Minibinder design against a Corynebacterium DUF4240 family protein

The site on this DUF4240 family protein from Corynebacterium mixes aromatic and aliphatic side chains with many acidic ones, mostly on helices. A binder has to cover nonpolar surface while leaving the nearby charges with either water or a partner. All structures here come from modelling, and the effects on binding are predicted from those modelled interfaces, not measured.

Target sequence: MKDVFARFIALEDAIEDSPILDDYGKFLSNFFRFLENEIAPIAPHPDQMRHLVACARAFVAGNFSAEDLREEWSRYESTCVPNQKDDPHGYHCAIEACWCADIDFLSNNIPETLQDSYTSYILNGLFEITQDLSLCEKLYQYLS

The starting binder has 71 residues and meets the target with two helices and the loop between them: GPTREELESELKFAEVQYKRMKKFHKQITEYYKAQGPDEGLQKPRQHTIDGAQYFIDKFESRAKEAKEKLA

Here is the predicted structure of the unmutated complex.
């Protein structure tokens, strides 16, 4: 049996070192595909999460304002983000959607000094959804 | 119950993740502070900070429990 914790750390390192991060447009496109295909279907409000991803795509394309994106996140948060204690699966699905409203993330403004810790935050959120490596492995596949 | 080897693996993982989440929490908090206030970004930024704090607390607790069981 593979050591789950050793594999988790290896995935963190592999994603942090991925050459896809040198092509941020491709990185975001594949990350959005991951959210649409792997997270939204298991989230409490799949269509609302897909809508938020579409807004983020439109923002990146220059067809949606930062203010409108913030308003869409506010609506999503207030109606689609469940209480963690009552529905931790749904809560962590929604937390991964926070990236769709993070203007700095979408604009490639996250500084290099954060790069080696940033991935750890994302992968811990994915691990919380399923309590195994399945979503972390899928993310790596989308970003490879 | 868990073996000694499983507890040692748990402790090591929890300590690594605690340090990584603590580093992320500090760096993202300082980054948001350096960018200055932005009323429209306050909520998603706070969600990220709170999420990192949740993982800090989680892994600190897991490390403490593993240490106590190994004692």
């Amino acid at each position: 049996m593979k050591d789950v914790f050793a594999r988790f750390i290896a995935l963190e390192d592999a994603i942090e070192d991925s050459p896809i991060l040198d092509d941020y447009g491709k990185f975001l496109s594949n990350f959005f595909r991951f959210l649409e295909n792997e997270i939204a279907p298991i989230a409490p409000h799949p269509d609302q999460m897909r809508h938020l991803v579409a807004c983020a795509r439109a923002f990146v394309a220059g067809n949606f304002s930062a203010e409108d994106l913030r308003e869409e996140w506010s609506r999503y948060e207030s109606t689609c983000v469940p209480n963690q204690k009552d529905d931790p699966h749904g809560y962590h699905c929604a937390i991964e959607a926070c990236w769709c409203a993070d203007i700095d993330f979408l604009s490639n403004n996250i500084p290099e000094t954060l790069q080696d810790s940033y991935t750890s935050y994302i992968l811990n959120g994915l691990f919380e959804i399923t309590q195994d490596l399945s979503l972390c492995e899928k993310l790596y596949q989308y970003l490879s | 119950g868990p073996t000694r080897e499983e507890l040692e693996s748990e402790l090591k993982f929890a300590e690594v993740q605690y340090k990584r989440m603590k580093k992320f929490h500090k760096q993202i908090t300082e980054y948001y502070k350096a960018q200055g206030p932005d009323e429209g970004l306050q909520k998603p930024r706070q969600h990220t900070i709170d999420g990192a704090q949740y993982f800090i607390d989680k892994f600190e607790s897991r490390a403490k429990e593993a240490k106590e069981k190994l004692a």

Every change is to the binder. Each design is built on, and compared with, the current lead, initially the starting sequence.

The first design combines Y31F and H47I. In helix 1, Y31 lies against the target's D104, I110, P111 and L114; in helix 2, H47 hydrogen-bonds to target E77 and touches C98. Predicted affinity is higher, and this becomes the current lead. F31 keeps the same neighbors without the hydroxyl, while I47 gives up the hydrogen bond and meets the target's W73 and C98. Both patches may suit less polar side chains, though the two effects cannot be separated.

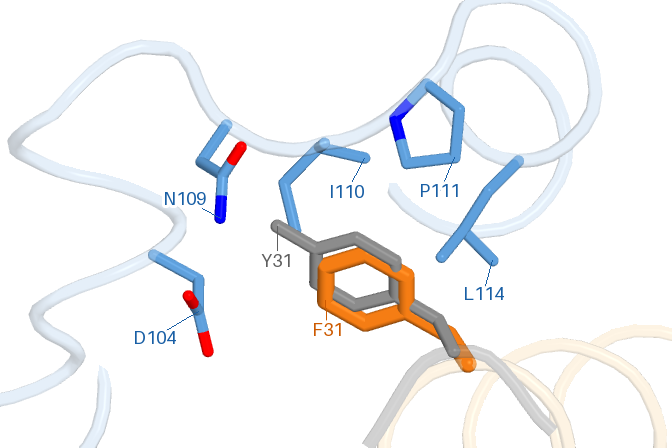
Y31F beside target D104, I110, P111 and L114, with the old side chain gray, the new one orange and target residues blue. The close-ups each come from a single predicted structure, whose polar contacts are dashed; the discussion ignores those that don't recur across predictions.

F24Q and Q35M are both in helix 1. F24 sits among the target's L114, S117, Y118 and Y121, while Q35 only grazes target N109. The calculation strongly disfavors the pair. No reliable binding arrangement emerges, so there are no new contacts to read. Taking a ring out of such nonpolar surroundings is the likelier cause.

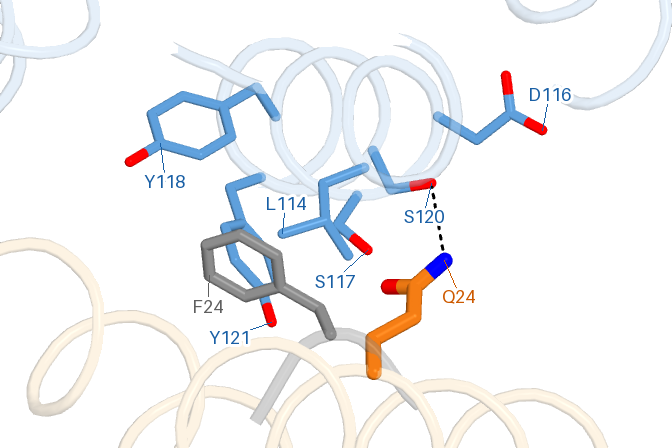
F24Q with target L114, S117, Y118 and Y121.

Next come E30A, K43R, P44L and T48I. E30 has no consistent partner. In helix 2, K43 touches target W73 and pairs with E77, P44 touches W73, and T48 touches Y121. This design is expected to be a stronger binder, and all four changes carry forward. A30 stays off the interface and R43 keeps the salt bridge. L44 extends to the target's C98, A101 and D102, and I48 adds C98, W99 and a backbone hydrogen bond to Y121. Fuller coverage of this hydrophobic patch plausibly explains the gain, and replacing proline may also steady the helix.

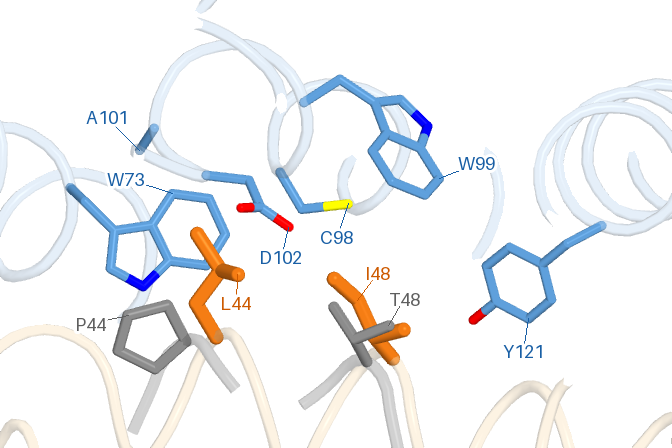
P44L and T48I with target W73, C98, W99, A101, D102 and Y121.

D38E alters a loop residue that forms a salt bridge with target R70, and A52I enlarges a helix 2 residue touching target Y121. Predicted affinity is about the same, so the current lead stays. E38 hardly reaches R70. I52 still meets only Y121, against which the binder's I48 no longer rests, so the extra bulk seems to redistribute contact without adding much.

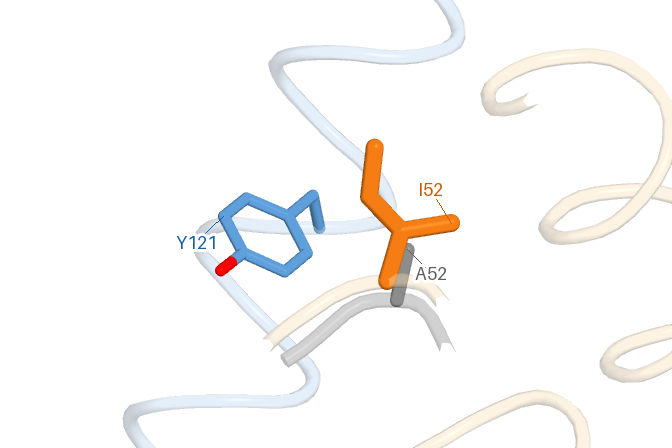
A52I with target Y121.

Another design pairs F13S with I48L. F13, in helix 1, covers the target's F5, F8 and I9, while I48 meets C98, W99 and Y121. The ranking hardly moves, and neither change is kept. L48 reproduces the isoleucine's contacts. S13 retains only F5, but the binder's V16 now reaches I9 and its R62 reaches F5, which may make up for the missing ring.

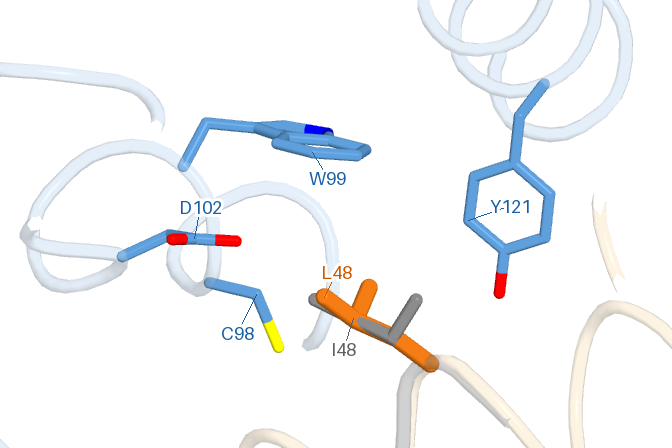
I48L with target C98, W99 and Y121.

F24E and Y54H replace two aromatic residues: F24, beside the target's L114, S117, Y118 and Y121, and Y54 in helix 2, which touches target H92 and hydrogen-bonds to E128. The result ranks far worse. E24 contacts only S117, H54 scarcely meets E128, and the binder's M21 loses its target contacts too. A carboxylate is probably a poor fit beside leucine and tyrosine rings, though the loss at position 54 may contribute.

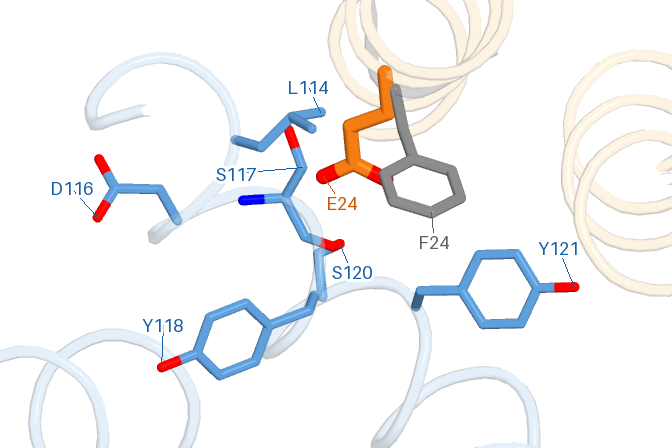
F24E with target L114, S117, Y118 and Y121.

F13W enlarges the ring over the target's F5, F8 and I9, and M21E replaces a helix 1 methionine lying against target S120 and Y121. The calculation favors this design, which becomes the current lead. W13 keeps the old contacts and reaches target F127. E21 still rests on Y121 and now hydrogen-bonds to its backbone and to N124. The wider ring, the new polar bonds or both could be responsible.

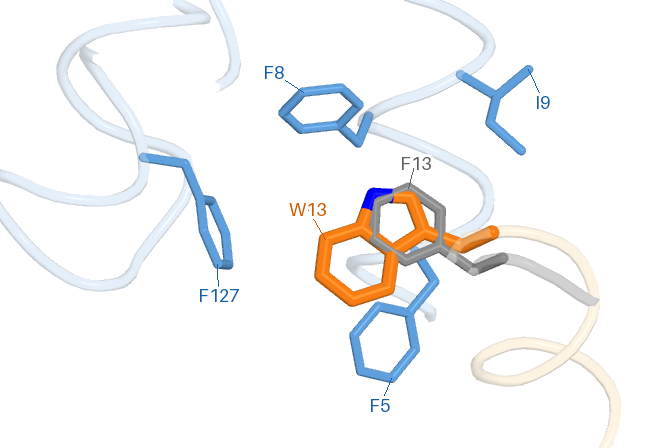
F13W with target F5, F8, I9 and F127.

W13I and E21N shorten those same side chains, the tryptophan spanning target F5, F8, I9 and F127 and the glutamate bonded to Y121 and N124. Predicted affinity is much lower. I13 touches only F5, and N21 just brushes N124. The binder's S9 and Q17 also lose hydrogen bonds to target D3 and E12. Since serine was tolerated at 13 in the design containing M21, weakening both positions together may be what matters.

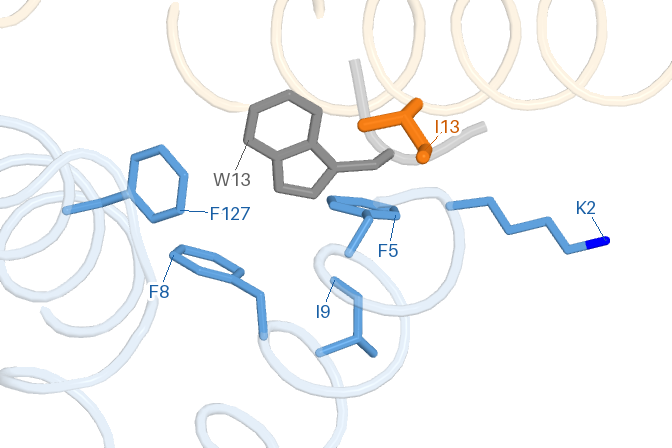
W13I with target F5, F8, I9 and F127.

In the design with E10Y and F24N, the old E10 of helix 1 touches target F5, and F24 fills the space by L114, S117, Y118 and Y121. This is expected to be a far weaker binder. Y10 meets target V4 instead, and N24 makes only glancing contact with T113, L114 and S117. Glutamine, glutamate and asparagine at 24 have each accompanied a large drop. None was tested alone, but the pattern suggests a need for a large nonpolar side chain.

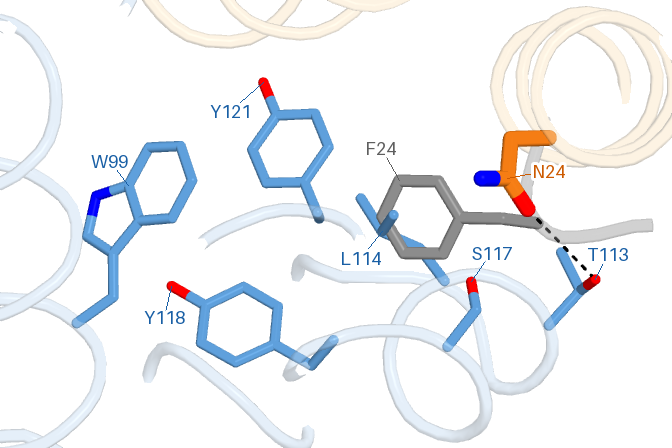
F24N with target T113, L114, S117, Y118 and Y121.

E21L and L44F change the glutamate bonded to target Y121 and N124 and the leucine against W73, C98, A101 and D102. The design ranks worse. L21 still touches Y121, but its side chain cannot hydrogen-bond. F44 finds no new partners, and nearby the binder's Y32, L41 and R45 lose contacts with target D102, I103 and D104. Lost polar bonds and crowding by the ring are both plausible causes.

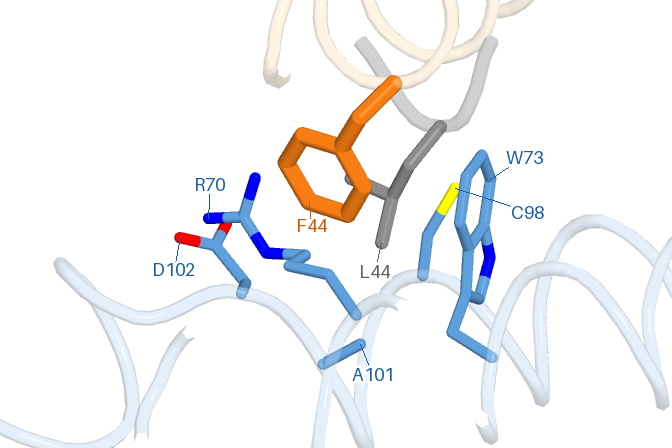
L44F with target W73, C98, A101 and D102.

E21R, F31Y, I48L and F59R are tried together. E21 bonds to target Y121 and N124, F31 covers D104, I110, P111 and L114, I48 meets C98, W99 and Y121, and F59 in helix 2 touches N124. The combination is disfavored by the calculation, although R21, Y31 and R59 hydrogen-bond to the target's S120, D104 and N124 respectively, and R59 pairs with E128. L48 keeps the old contacts. The new bonds may not repay the loss of the E21 bonds and of the contact between position 31 and target I110.

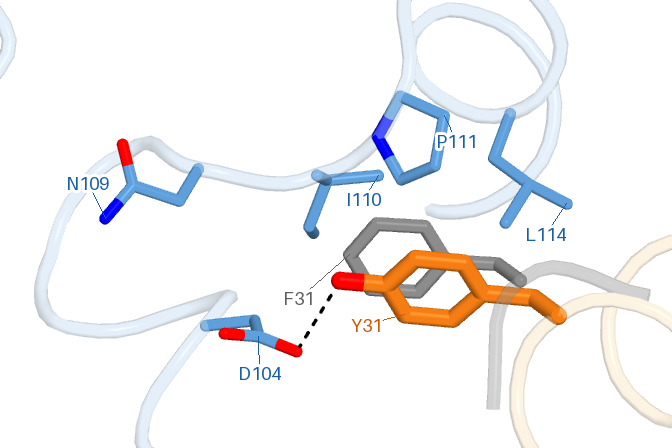
F31Y with target D104, I110, P111 and L114.

Another set is W13V, I47Y, I48F and F55N. W13 covers the patch around target F8, I47 meets W73, I95 and C98, I48 meets C98, W99 and Y121, and F55 in helix 2 lies along Y121, N124, G125 and E128. It ranks much worse, and the model cannot place the binder with confidence. Adjacent rings may overfill the area around C98 while the other changes strip away coverage, but no contacts are available to check this.

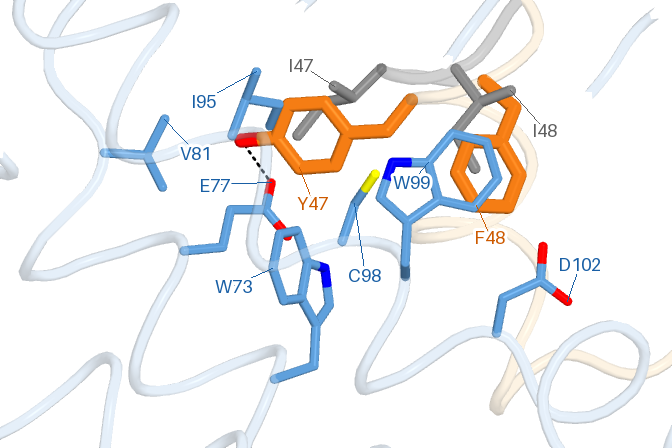
I47Y and I48F with target W73, I95, C98 and W99.

K23H and I28V lie in helix 1, where K23 skims target S117 and I28 touches L114 and Y118. Predicted affinity is essentially unchanged, and the current lead stands. H23 hydrogen-bonds to the backbone of target T113, while V28 loses Y118 and the binder's Q27 loses its bond to S117. These gains and losses may cancel.

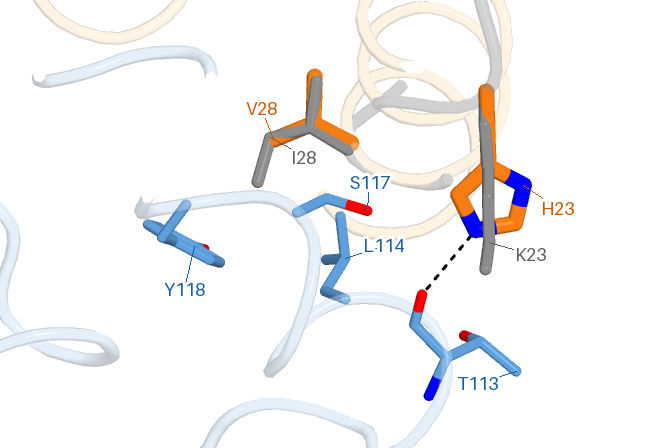
I28V and K23H with target T113, L114, S117 and Y118.

W13F shrinks the ring over the target's F5, F8, I9 and F127, and Q17D replaces a helix 1 glutamine that touches F8 and hydrogen-bonds to E12 and N124. The calculation predicts a weaker binder. F13 gains target A6 but loses F8 and F127. D17 keeps F8, drops the hydrogen bonds and puts a negative charge near E12. Repulsion likely adds to the cost of the smaller ring.

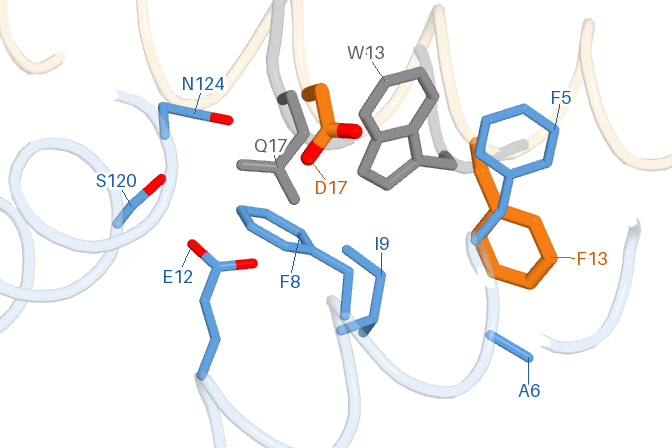
W13F and Q17D with target F5, F8, I9, E12, N124 and F127.

K58R and F59L affect helix 2, where K58 forms a salt bridge with target E128 and F59 touches N124. The design ranks about level with the current lead and is not adopted. R58 preserves the salt bridge, while L59 makes little contact with N124. Either positive side chain seems to serve, and the ring at 59 appears to matter little here.

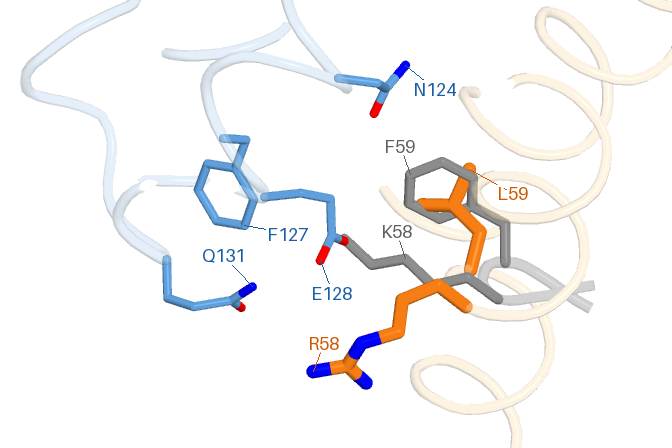
K58R and F59L with target N124 and E128.

F31M, D38E, R43Y and F59Y replace the ring by target D104, I110, P111 and L114, the partners of target R70 and E77, and the ring by N124. Predicted affinity falls sharply. M31 retains only P111 and L114, E38 has no stable partner, and Y43 leaves E77 for R70 and W73. Y59 adds a hydrogen bond to N124, but the binder's I47 and I48 both lose C98. D38E appeared earlier with little net effect, so the other changes or their combination probably account for the drop.

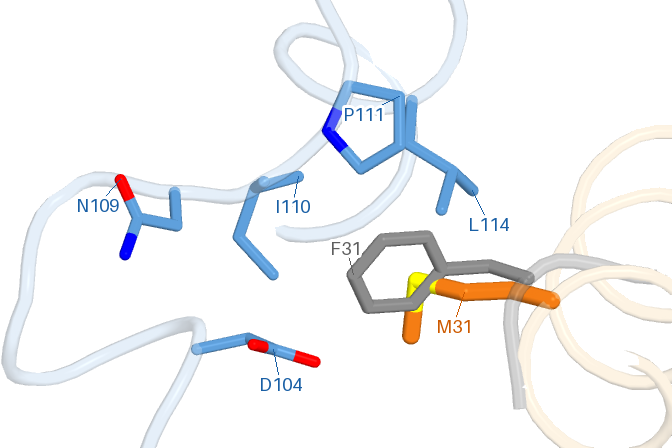
F31M with target D104, I110, P111 and L114.

The best design overall carries F13W, M21E, E30A, Y31F, K43R, P44L, H47I and T48I. It ranks far better than the start, and its interface is predicted with confidence: GPTREELESELKWAEVQYKREKKFHKQITAFYKAQGPDEGLQRLRQIIIDGAQYFIDKFESRAKEAKEKLA

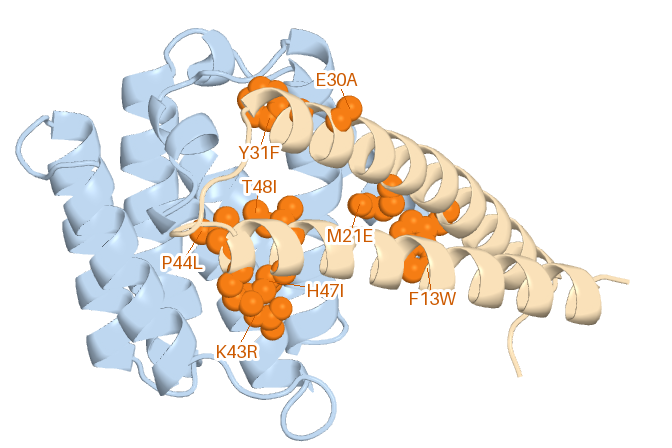
The whole final complex, with the target pale blue, the binder pale orange and side chains that differ from the start as orange spheres.

The predictions favor a binder that covers this target's nonpolar patches with side chains of matching size, bearing in mind that no change was tested alone. On helix 1, that means F24 against the target's L114, Y118 and Y121, F31 by I110 and P111, and W13 over F5, F8, I9 and F127. On helix 2, they favor aliphatic side chains at 44, 47 and 48 around the target's W73, C98 and W99, with leucine appearing to serve as well as isoleucine at 48. The top-ranked designs also retain the rings of Y54 and F55 near target E128.

Among polar residues, the favored pattern has binder Q17 and E21 hydrogen-bonding around target N124, and positive side chains at 20, 43 and 58 facing the target's E12 and D13, E77, and E128 respectively. The calculations argue against polar residues at 24, an acid at 17 beside target E12, rings at 44, 47 or 48, and shortening 13 and 21 together.